Designing a minibinder for a BON domain-containing protein

The target is a BON domain-containing protein from Hyphomicrobiales: MAWWIPGSRDVINGIAVTPPEQDAPILVEEAVRLALEKDPLVDAAQVRVGVRRRVVRLTGWTKTEAIRAAAEADAWFVFSVDDVINEIEVGS

The starting binder is: SIIYTYGLSEEELKKVEDIAKKVKKVGKGDEVPLENGTYIKKSENTHLFEIDNLKIAIKIDKENGTLEVIVRKIDDDGNPIGIAIMIIDDLQ

Predicted starting complex, target first:
């Protein structure tokens, strides 16, 4: 087993792939943001992501309810998310 | 009723709807039996699971007596190739 690879940023930063994998709010926030950016229905620039502990709060604006729901689903499927508070406003 | 759908067949949509109705019938803390699926996450008001290549998130809105259902169809590389968003209402 050789999951310690020289030159890896995760290893270089002293962060190992170990128990607090996504307990840190900044790591959860980054994972949610990446999920939103990958979702072709969601304009990630119009959605703000806040994380406290394992609760994700979504704010901002989407054009339709369908897009609002898609953004929320993206947050729910991130590992280590316990709850999602969806405060995104649906526009016109 | 279906709010938005893309890339899913009517058979896939009906399967999801039928499973979502079973979620409404199970008791607090119980899981819906999945024939060819795996539970990802469950809480009091949330059921997340995967059946075949469909990731399904179901959120129970006790105040309105509805279920919000979000389905992501995923290809072999993990890319979203389909989505459906539904609301299941007891009074229908």
């Amino acid at each position: 087993m050789a999951w310690w690879i020289p030159g890896s940023r995760d290893v270089i930063n002293g962060i190992a792939v170990t128990p607090p994998e996504q307990d840190a709010p900044i790591l959860v926030e980054e994972a949610v943001r990446l999920a939103l950016e990958k979702d072709p229905l969601v304009d990630a620039a119009q959605v703000r992501v806040g994380v406290r502990r394992r609760v994700v709060r979504l704010t901002g604006w989407t054009k339709t309810e369908a897009i609002r729901a898609a953004a929320e689903a993206d947050a729910w499927f991130v590992f280590s998310v316990d709850d999602v508070i969806n405060e995104i406003e649906v526009g016109s | 009723s279906i709010i938005y759908t893309y890339g899913l067949s009517e058979e896939e949509l009906k399967k999801v709807e039928d499973i979502a109705k079973k979620v409404k019938k199970v008791g607090k803390g119980d899981e819906v039996p999945l024939e060819n699926g795996t539970y990802i996450k469950k809480s009091e008001n949330t059921h997340l699971f995967e059946i075949d290549n469909l990731k399904i998130a179901i959120k129970i809105d006790k105040e309105n007596g509805t279920l919000e259902v979000i389905v992501r169809k995923i290809d072999d590389d993990g890319n979203p190739i389909g989505i459906a968003i539904m609301i299941i209402d007891d009074l229908q």

Every structure and effect described here comes from computer prediction rather than measurement.

1. Q: Would you expect L48K, K55Y and K59A to loosen this binder's hold on the target? A: No, the predicted hold is about unchanged, though the binder sits differently. Its Leu48 lies against target Trp76 and Phe77, whereas Lys48 keeps Trp76 and hydrogen-bonds to the backbone of Trp76, Val78, Phe79 and Val81. Binder Tyr55 still meets Phe77, while Ala59 trades a salt bridge with target Glu72 for contact with Trp76. Gains and losses may cancel, and the starting binder remains the working design.

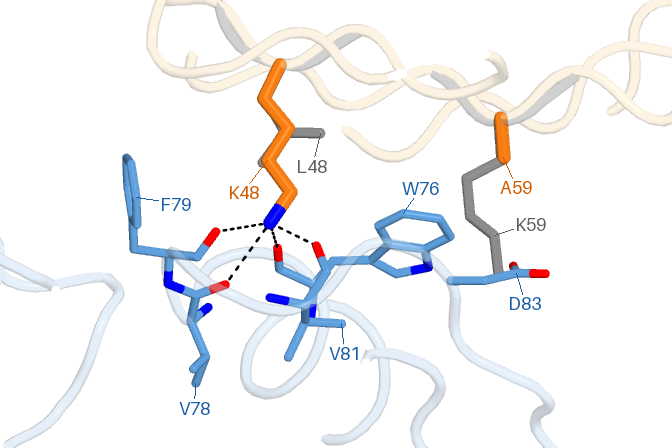
L48K and K59A near target Trp76, Val78, Phe79 and Val81, with old side chains gray, new ones orange and target residues blue. Throughout, dashed lines are the polar contacts of just the one model drawn; the text counts only contacts that most of the models share.

2. Q: Would the K59E, R72T mutant bind weaker than the working design, or stronger? A: Weaker, by prediction, with no reliable placement on the target. Binder Lys59 and Arg72 form salt bridges with target Glu72 and Asp74. Reversing one positive charge and removing the other probably suits this acidic surface poorly.

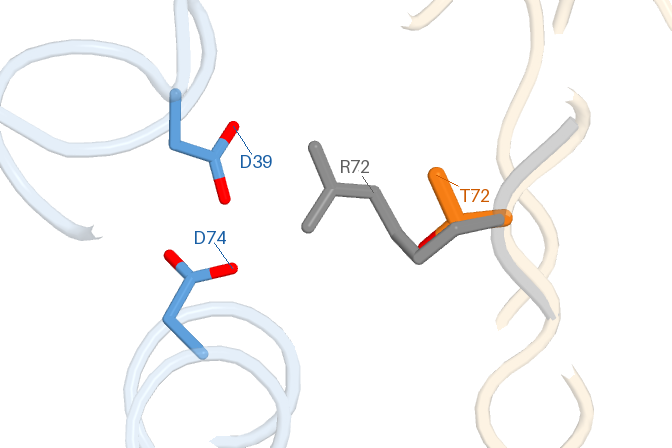
R72T beside target Asp39 and Asp74.

3. Q: Should I worry that Y4W and A57L might wreck binding? A: No, they are predicted to enhance it greatly, and this becomes the working design. On the binder's fourth strand, Ala57 touches target Phe77; the larger Leu57 reaches Trp76, plausibly filling space beside the aromatic rings. Binder Trp4 keeps Tyr4's contact with target Ala66 but loses Leu41. As the pose shifts, binder Lys42 meets Trp76 and takes over from Lys41 in bonding to the backbone of target Val81.

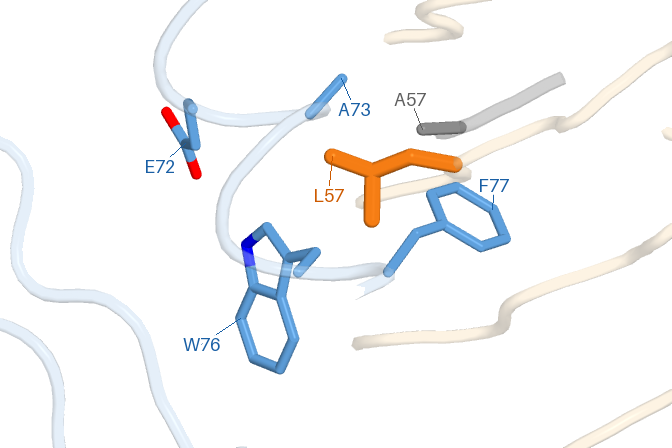
A57L among target Glu72, Ala73, Trp76 and Phe77.

4. Q: Would you expect W4Y, E44D and I85E to loosen the hold? A: No, the predicted hold tightens, and all three edits carry forward. Binder Tyr4 regains target Leu41, Glu85 only grazes the Ala66 and Ala69 that Ile85 covers, and loop position 44 makes no lasting contact either way. Binder Leu57 and Arg72 gain target Phe77, and binder Asn79 hydrogen-bonds to target Lys38. Since undoing Y4W is compatible with further improvement, Leu57 seems the likelier source of the earlier gain.

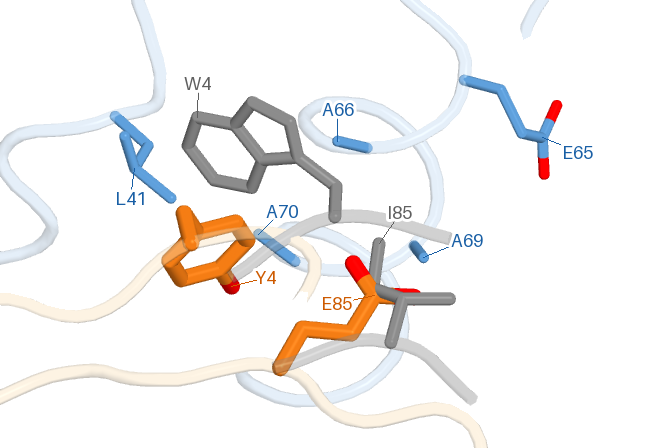
I85E and W4Y near target Leu41, Ala66 and Ala69.

5. Q: Would the K55R, I56V, P80K mutant bind weaker or stronger? A: Much weaker, the prediction says. Binder positions 55 and 56 keep their contacts with target Phe77. Replacing loop Pro80, which rests against target Lys38, with lysine adds a salt bridge to Asp74 and a hydrogen bond to the Ala35 backbone. But the pose moves: binder Lys42 and Leu48 lose target Trp76, and Lys42 loses Val81. The new polar bonds apparently cannot compensate.

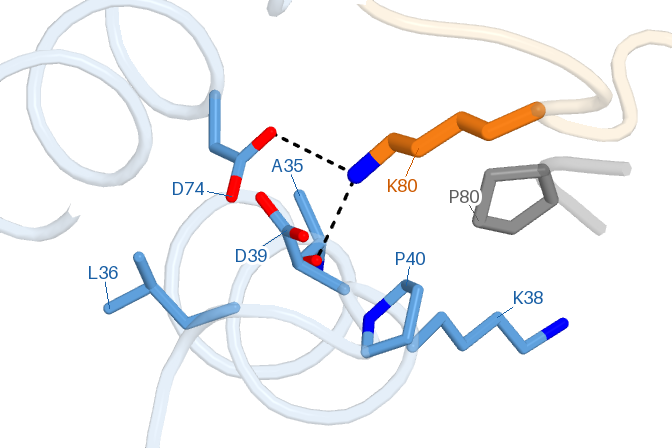
P80K near target Ala35, Lys38 and Asp74.

6. Q: Should I worry that R72I and D77Q might wreck binding? A: Yes, predicted binding worsens sharply. Binder Arg72, on the fifth strand, pairs with target Asp39 and Asp74 and leans against Phe77. Ile72 meets only Ala73 and cannot form salt bridges, the likely cost. Binder position 77 just brushes target Lys38 before and after.

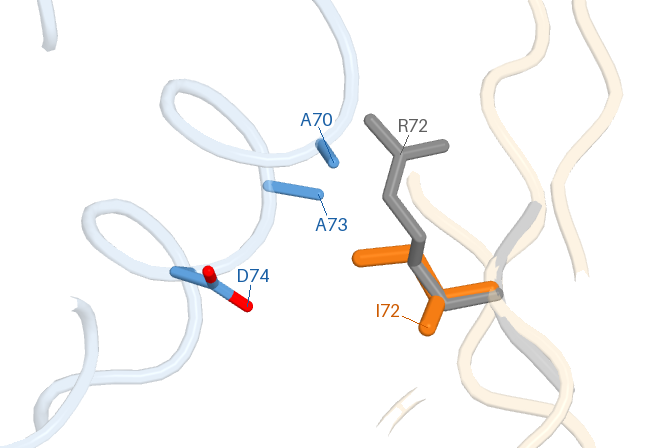
R72I beside target Ala70, Ala73 and Asp74.

7. Q: Would you expect G78A and P80I to loosen the hold? A: Yes, the modelled hold loosens greatly, and no dependable pose emerges. Binder Gly78 and Pro80 lie in the loop beside target Lys38. Glycine permits unusual backbone angles and proline restricts them, so replacing both may upset the loop's shape.

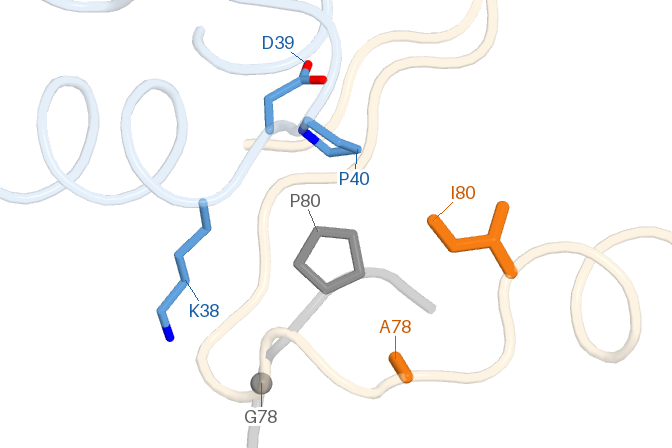
G78A and P80I near target Lys38, Asp39 and Pro40.

8. Q: Would the T46I, R72N mutant bind weaker or stronger? A: Far weaker, most likely; the prediction cannot settle on a placement. Binder Thr46 sits against target Trp76, a reasonable neighbor for isoleucine too. Asparagine, however, is short and neutral, so it presumably cannot replace binder Arg72 between target Asp39 and Asp74.

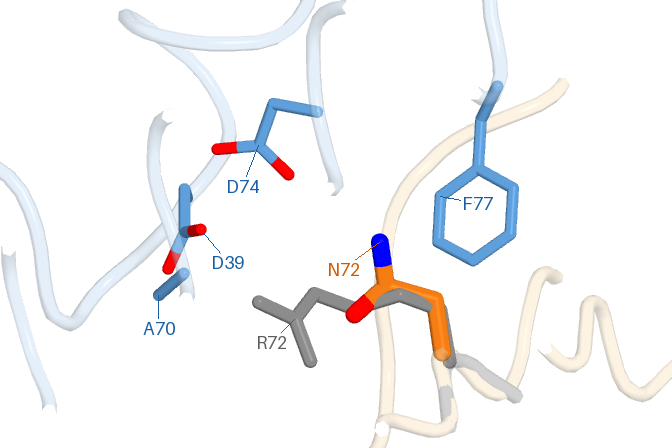
R72N near target Asp39, Asp74 and Phe77.

9. Q: Should I worry that R72M and I83L might wreck binding? A: Yes, binding is predicted to worsen. Binder Leu83 keeps Ile83's contact with target Leu41 and adds Ala66 and Ala70. Binder Met72 meets target Ala73 but gives up arginine's salt bridges, while binder Leu57 loses Ala73 and Phe77. A long side chain without the charge seems insufficient at position 72.

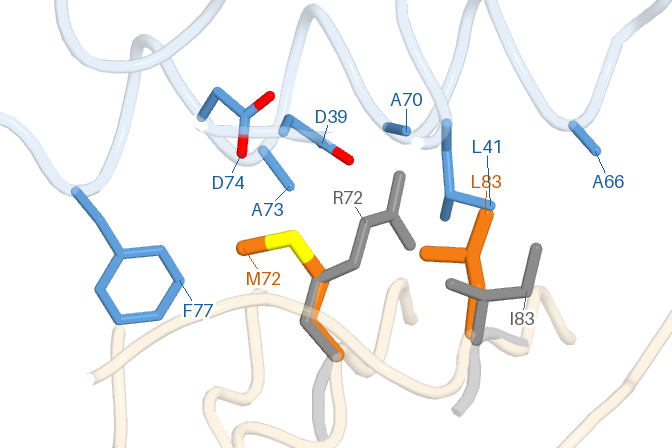
R72M and I83L near target Asp39, Leu41, Ala73 and Asp74.

10. Q: Would you expect K42R and L57Q to loosen the hold? A: Yes, greatly in the prediction, which leaves the pose uncertain. Binder Leu57 nestles among target Ala73, Trp76 and Phe77, a nonpolar patch that probably suits glutamine's amide poorly. Arginine may also fit badly where binder Lys42 lies along Trp76 and bonds to the target backbone at Val81.

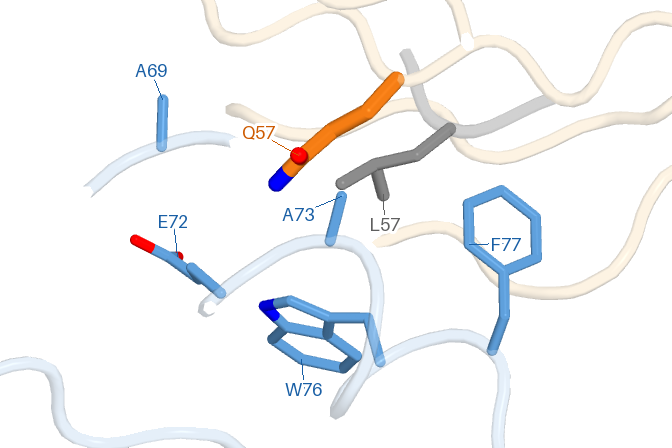
L57Q among target Ala73, Trp76 and Phe77.

11. Q: Would the T46V, P80W mutant bind weaker or stronger? A: Weaker is the prediction. Binder Val46 meets target Trp76 as threonine does. Binder Trp80 rests on target Asp39, where proline rests on Lys38, and binder Asn79 loses its hydrogen bond to Lys38. The bulky ring may disturb this loop.

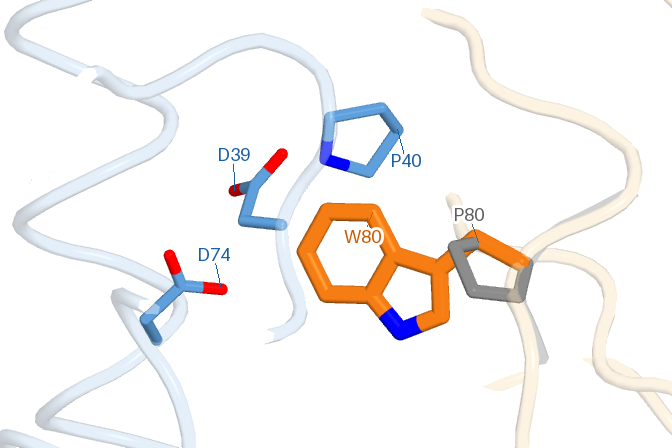
P80W beside target Asp39, Pro40 and Asp74.

12. Q: Should I worry that E35S and E85I might wreck binding? A: No, predicted binding stays about level, and the working design stands. Binder position 35 has no stable target contact with either residue. Ile85 restores close contact with target Ala66 and Ala69, but binder Tyr4 loses target Leu41, and binder Leu57 loses Ala73 and Phe77. The changes may offset each other.

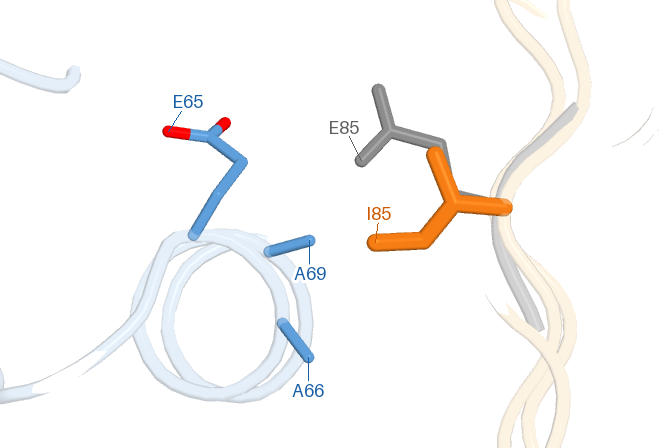
E85I near target Glu65, Ala66 and Ala69.

13. Q: Would you expect K55M and E68A to loosen the hold? A: Yes, the computed hold is far looser, with no trustworthy pose. Binder Lys55 lies against target Phe77, and binder Glu68 only skims target Ala69. Methionine and alanine look compatible with those neighbors, so the contacts do not explain the drop.

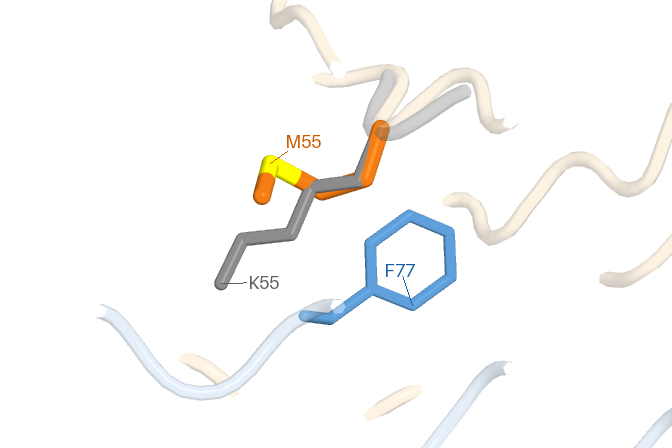
K55M beside target Phe77.

14. Q: Would the E68P, P80A mutant bind weaker or stronger? A: Much weaker, by prediction, and its placement is unresolved. Binder Glu68 makes little target contact, but it sits in a strand, where proline lacks the backbone hydrogen needed for pairing. Ala80 also removes the rigid proline beside target Lys38. Either edit could distort the binder.

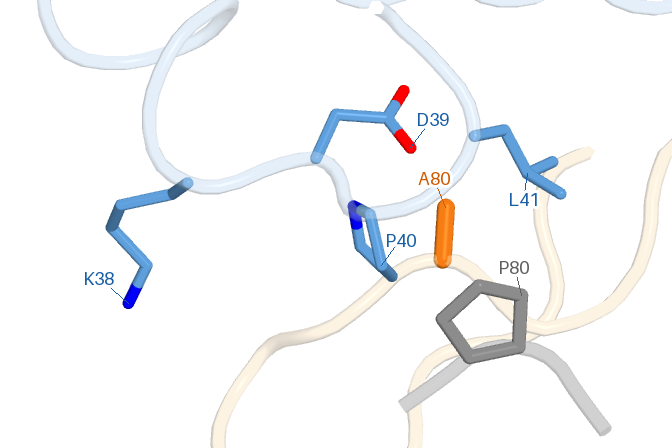
P80A near target Lys38, Asp39 and Pro40.

15. Q: Should I worry that K55R and R72K might wreck binding? A: Yes, binding is predicted to fall steeply, although both edits preserve charge. Binder Arg55 still meets target Phe77. Binder Lys72 keeps the salt bridge to target Asp74 and touches Ala73, but loses Asp39 and Phe77 as the pose shifts. Arginine's broad tip may span the aspartates better than lysine's, though K55R could share the blame.

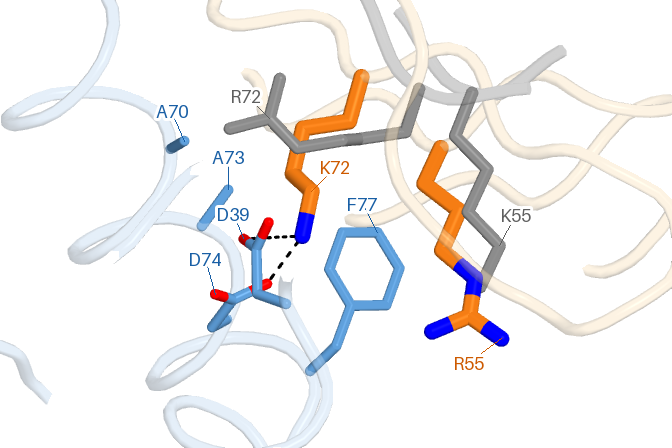
R72K and K55R near target Asp39, Asp74 and Phe77.

16. Q: Would you expect L57E and N79K to loosen the hold? A: Yes, the predicted hold loosens severely, and no convincing pose is found. Binder Glu57 would put a charge into the nonpolar patch of target Ala73, Trp76 and Phe77. Binder Lys79 would replace asparagine's hydrogen bond to target Lys38 with a like charge. Both are plausible liabilities.

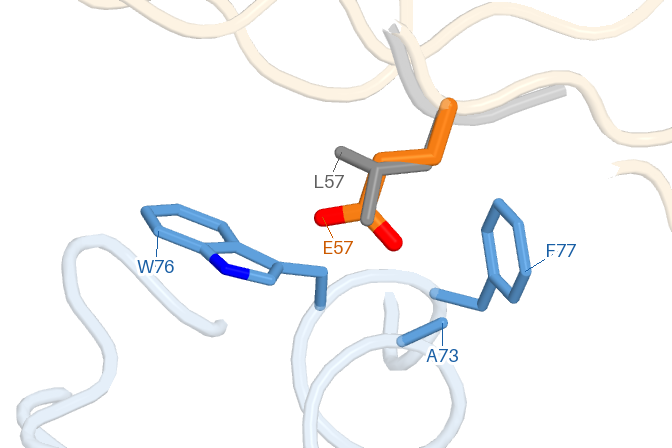
L57E among target Ala73, Trp76 and Phe77.

17. Q: Would the V32I, T46L, K59M mutant bind weaker or stronger? A: Weaker, the prediction suggests. Binder position 32 stays clear of the target, and Leu46 retains contact with target Trp76. Binder Met59 only grazes target Ala69 and Glu72, losing lysine's salt bridge. That may matter in this pose, although the first mutant tolerates its loss in a different one.

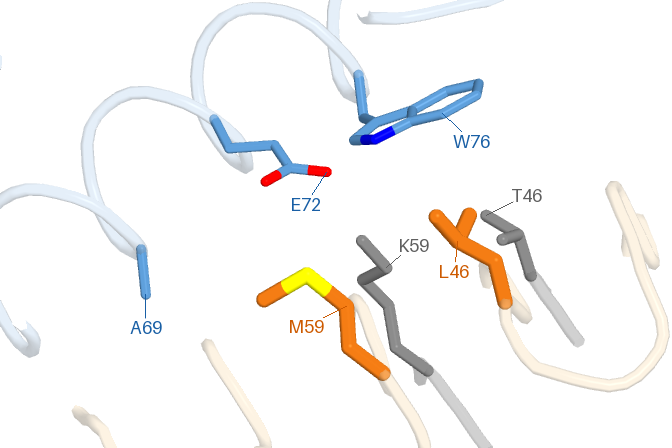
K59M and T46L near target Ala69, Glu72 and Trp76.

18. Q: Should I worry that T46I and I83L might wreck binding? A: No, they are predicted to enhance it, and this becomes the working design. Binder Ile46 offers target Trp76 a more nonpolar partner than threonine, while Leu83 eases away from target Leu41. Binder Lys42 gains a hydrogen bond to the target's Phe79 backbone, and binder Lys59 sits closer to target Glu72, though Leu57 and Arg72 on the binder lose Phe77. Each edit appears earlier in a poorer mutant lacking Arg72, which points to that missing arginine as the earlier problem. Neither is tested alone.

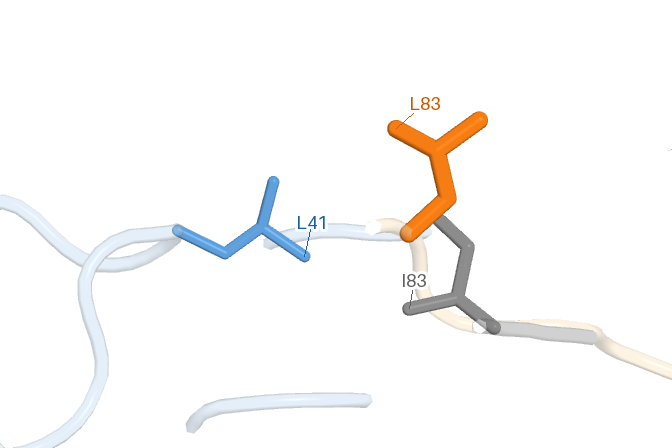
I83L beside target Leu41.

19. Q: Would you expect I56L and P80E to loosen the hold? A: Yes, the modelled hold is much looser, without a credible pose. Binder Ile56 has only a glancing contact with target Phe77. Binder Pro80 now rests against target Asp39, so glutamate would probably bring charge repulsion as well as a floppier loop.

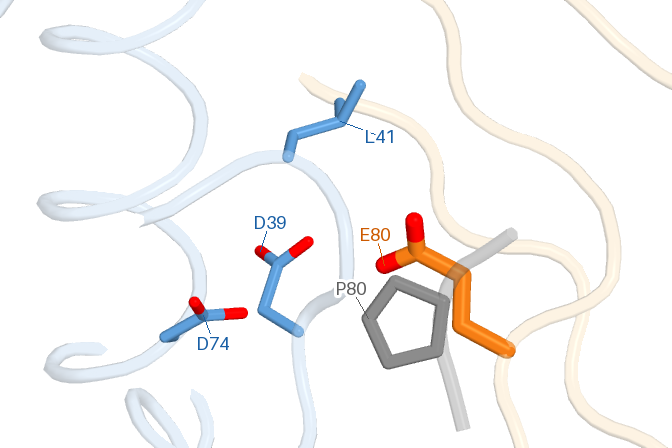
P80E near target Asp39, Leu41 and Asp74.

The best design overall is mutant 18, which carries E44D, T46I, A57L, I83L and I85E and is predicted to bind far better than the start: SIIYTYGLSEEELKKVEDIAKKVKKVGKGDEVPLENGTYIKKSDNIHLFEIDNLKILIKIDKENGTLEVIVRKIDDDGNPIGLAEMIIDDLQ

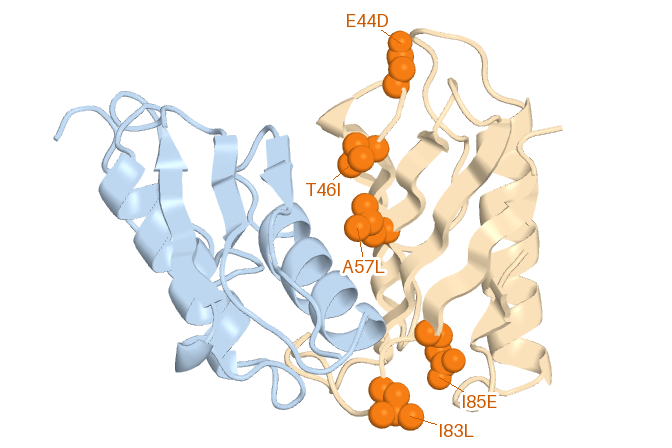
The final complex, with the target pale blue, the binder pale orange and side chains that differ from the start as orange spheres.

The predictions favor a binder that covers target Trp76 and Phe77 with nonpolar surface. Binder Leu57 appears central, meeting Ala73 and Trp76, supported by Ile46, Leu48 and the hydrocarbon stem of Lys55. Binder Lys42 lies along Trp76 and hydrogen-bonds to the target backbone at Trp76, Val78, Phe79 and Val81. Further along the target helix, binder Ile70, Ala84 and Met86 cover the area around Ala66 and Ala69, while position 85 accepts glutamate or isoleucine.

The target's acidic residues favor positive partners: binder Lys59 for Glu72, and above all Arg72, which pairs with Asp39 in the final design and with Asp74 in earlier ones. The binder loop holding Asn79 and Pro80 fares best left intact against target Lys38 and Asp39. Every mutant replacing Arg72 or Pro80 is predicted to bind worse, though each has other edits too. With the same caution, the predictions argue against polar or charged residues at binder position 57, proline within a strand, and new polar bonds that come at the expense of contact with target Trp76.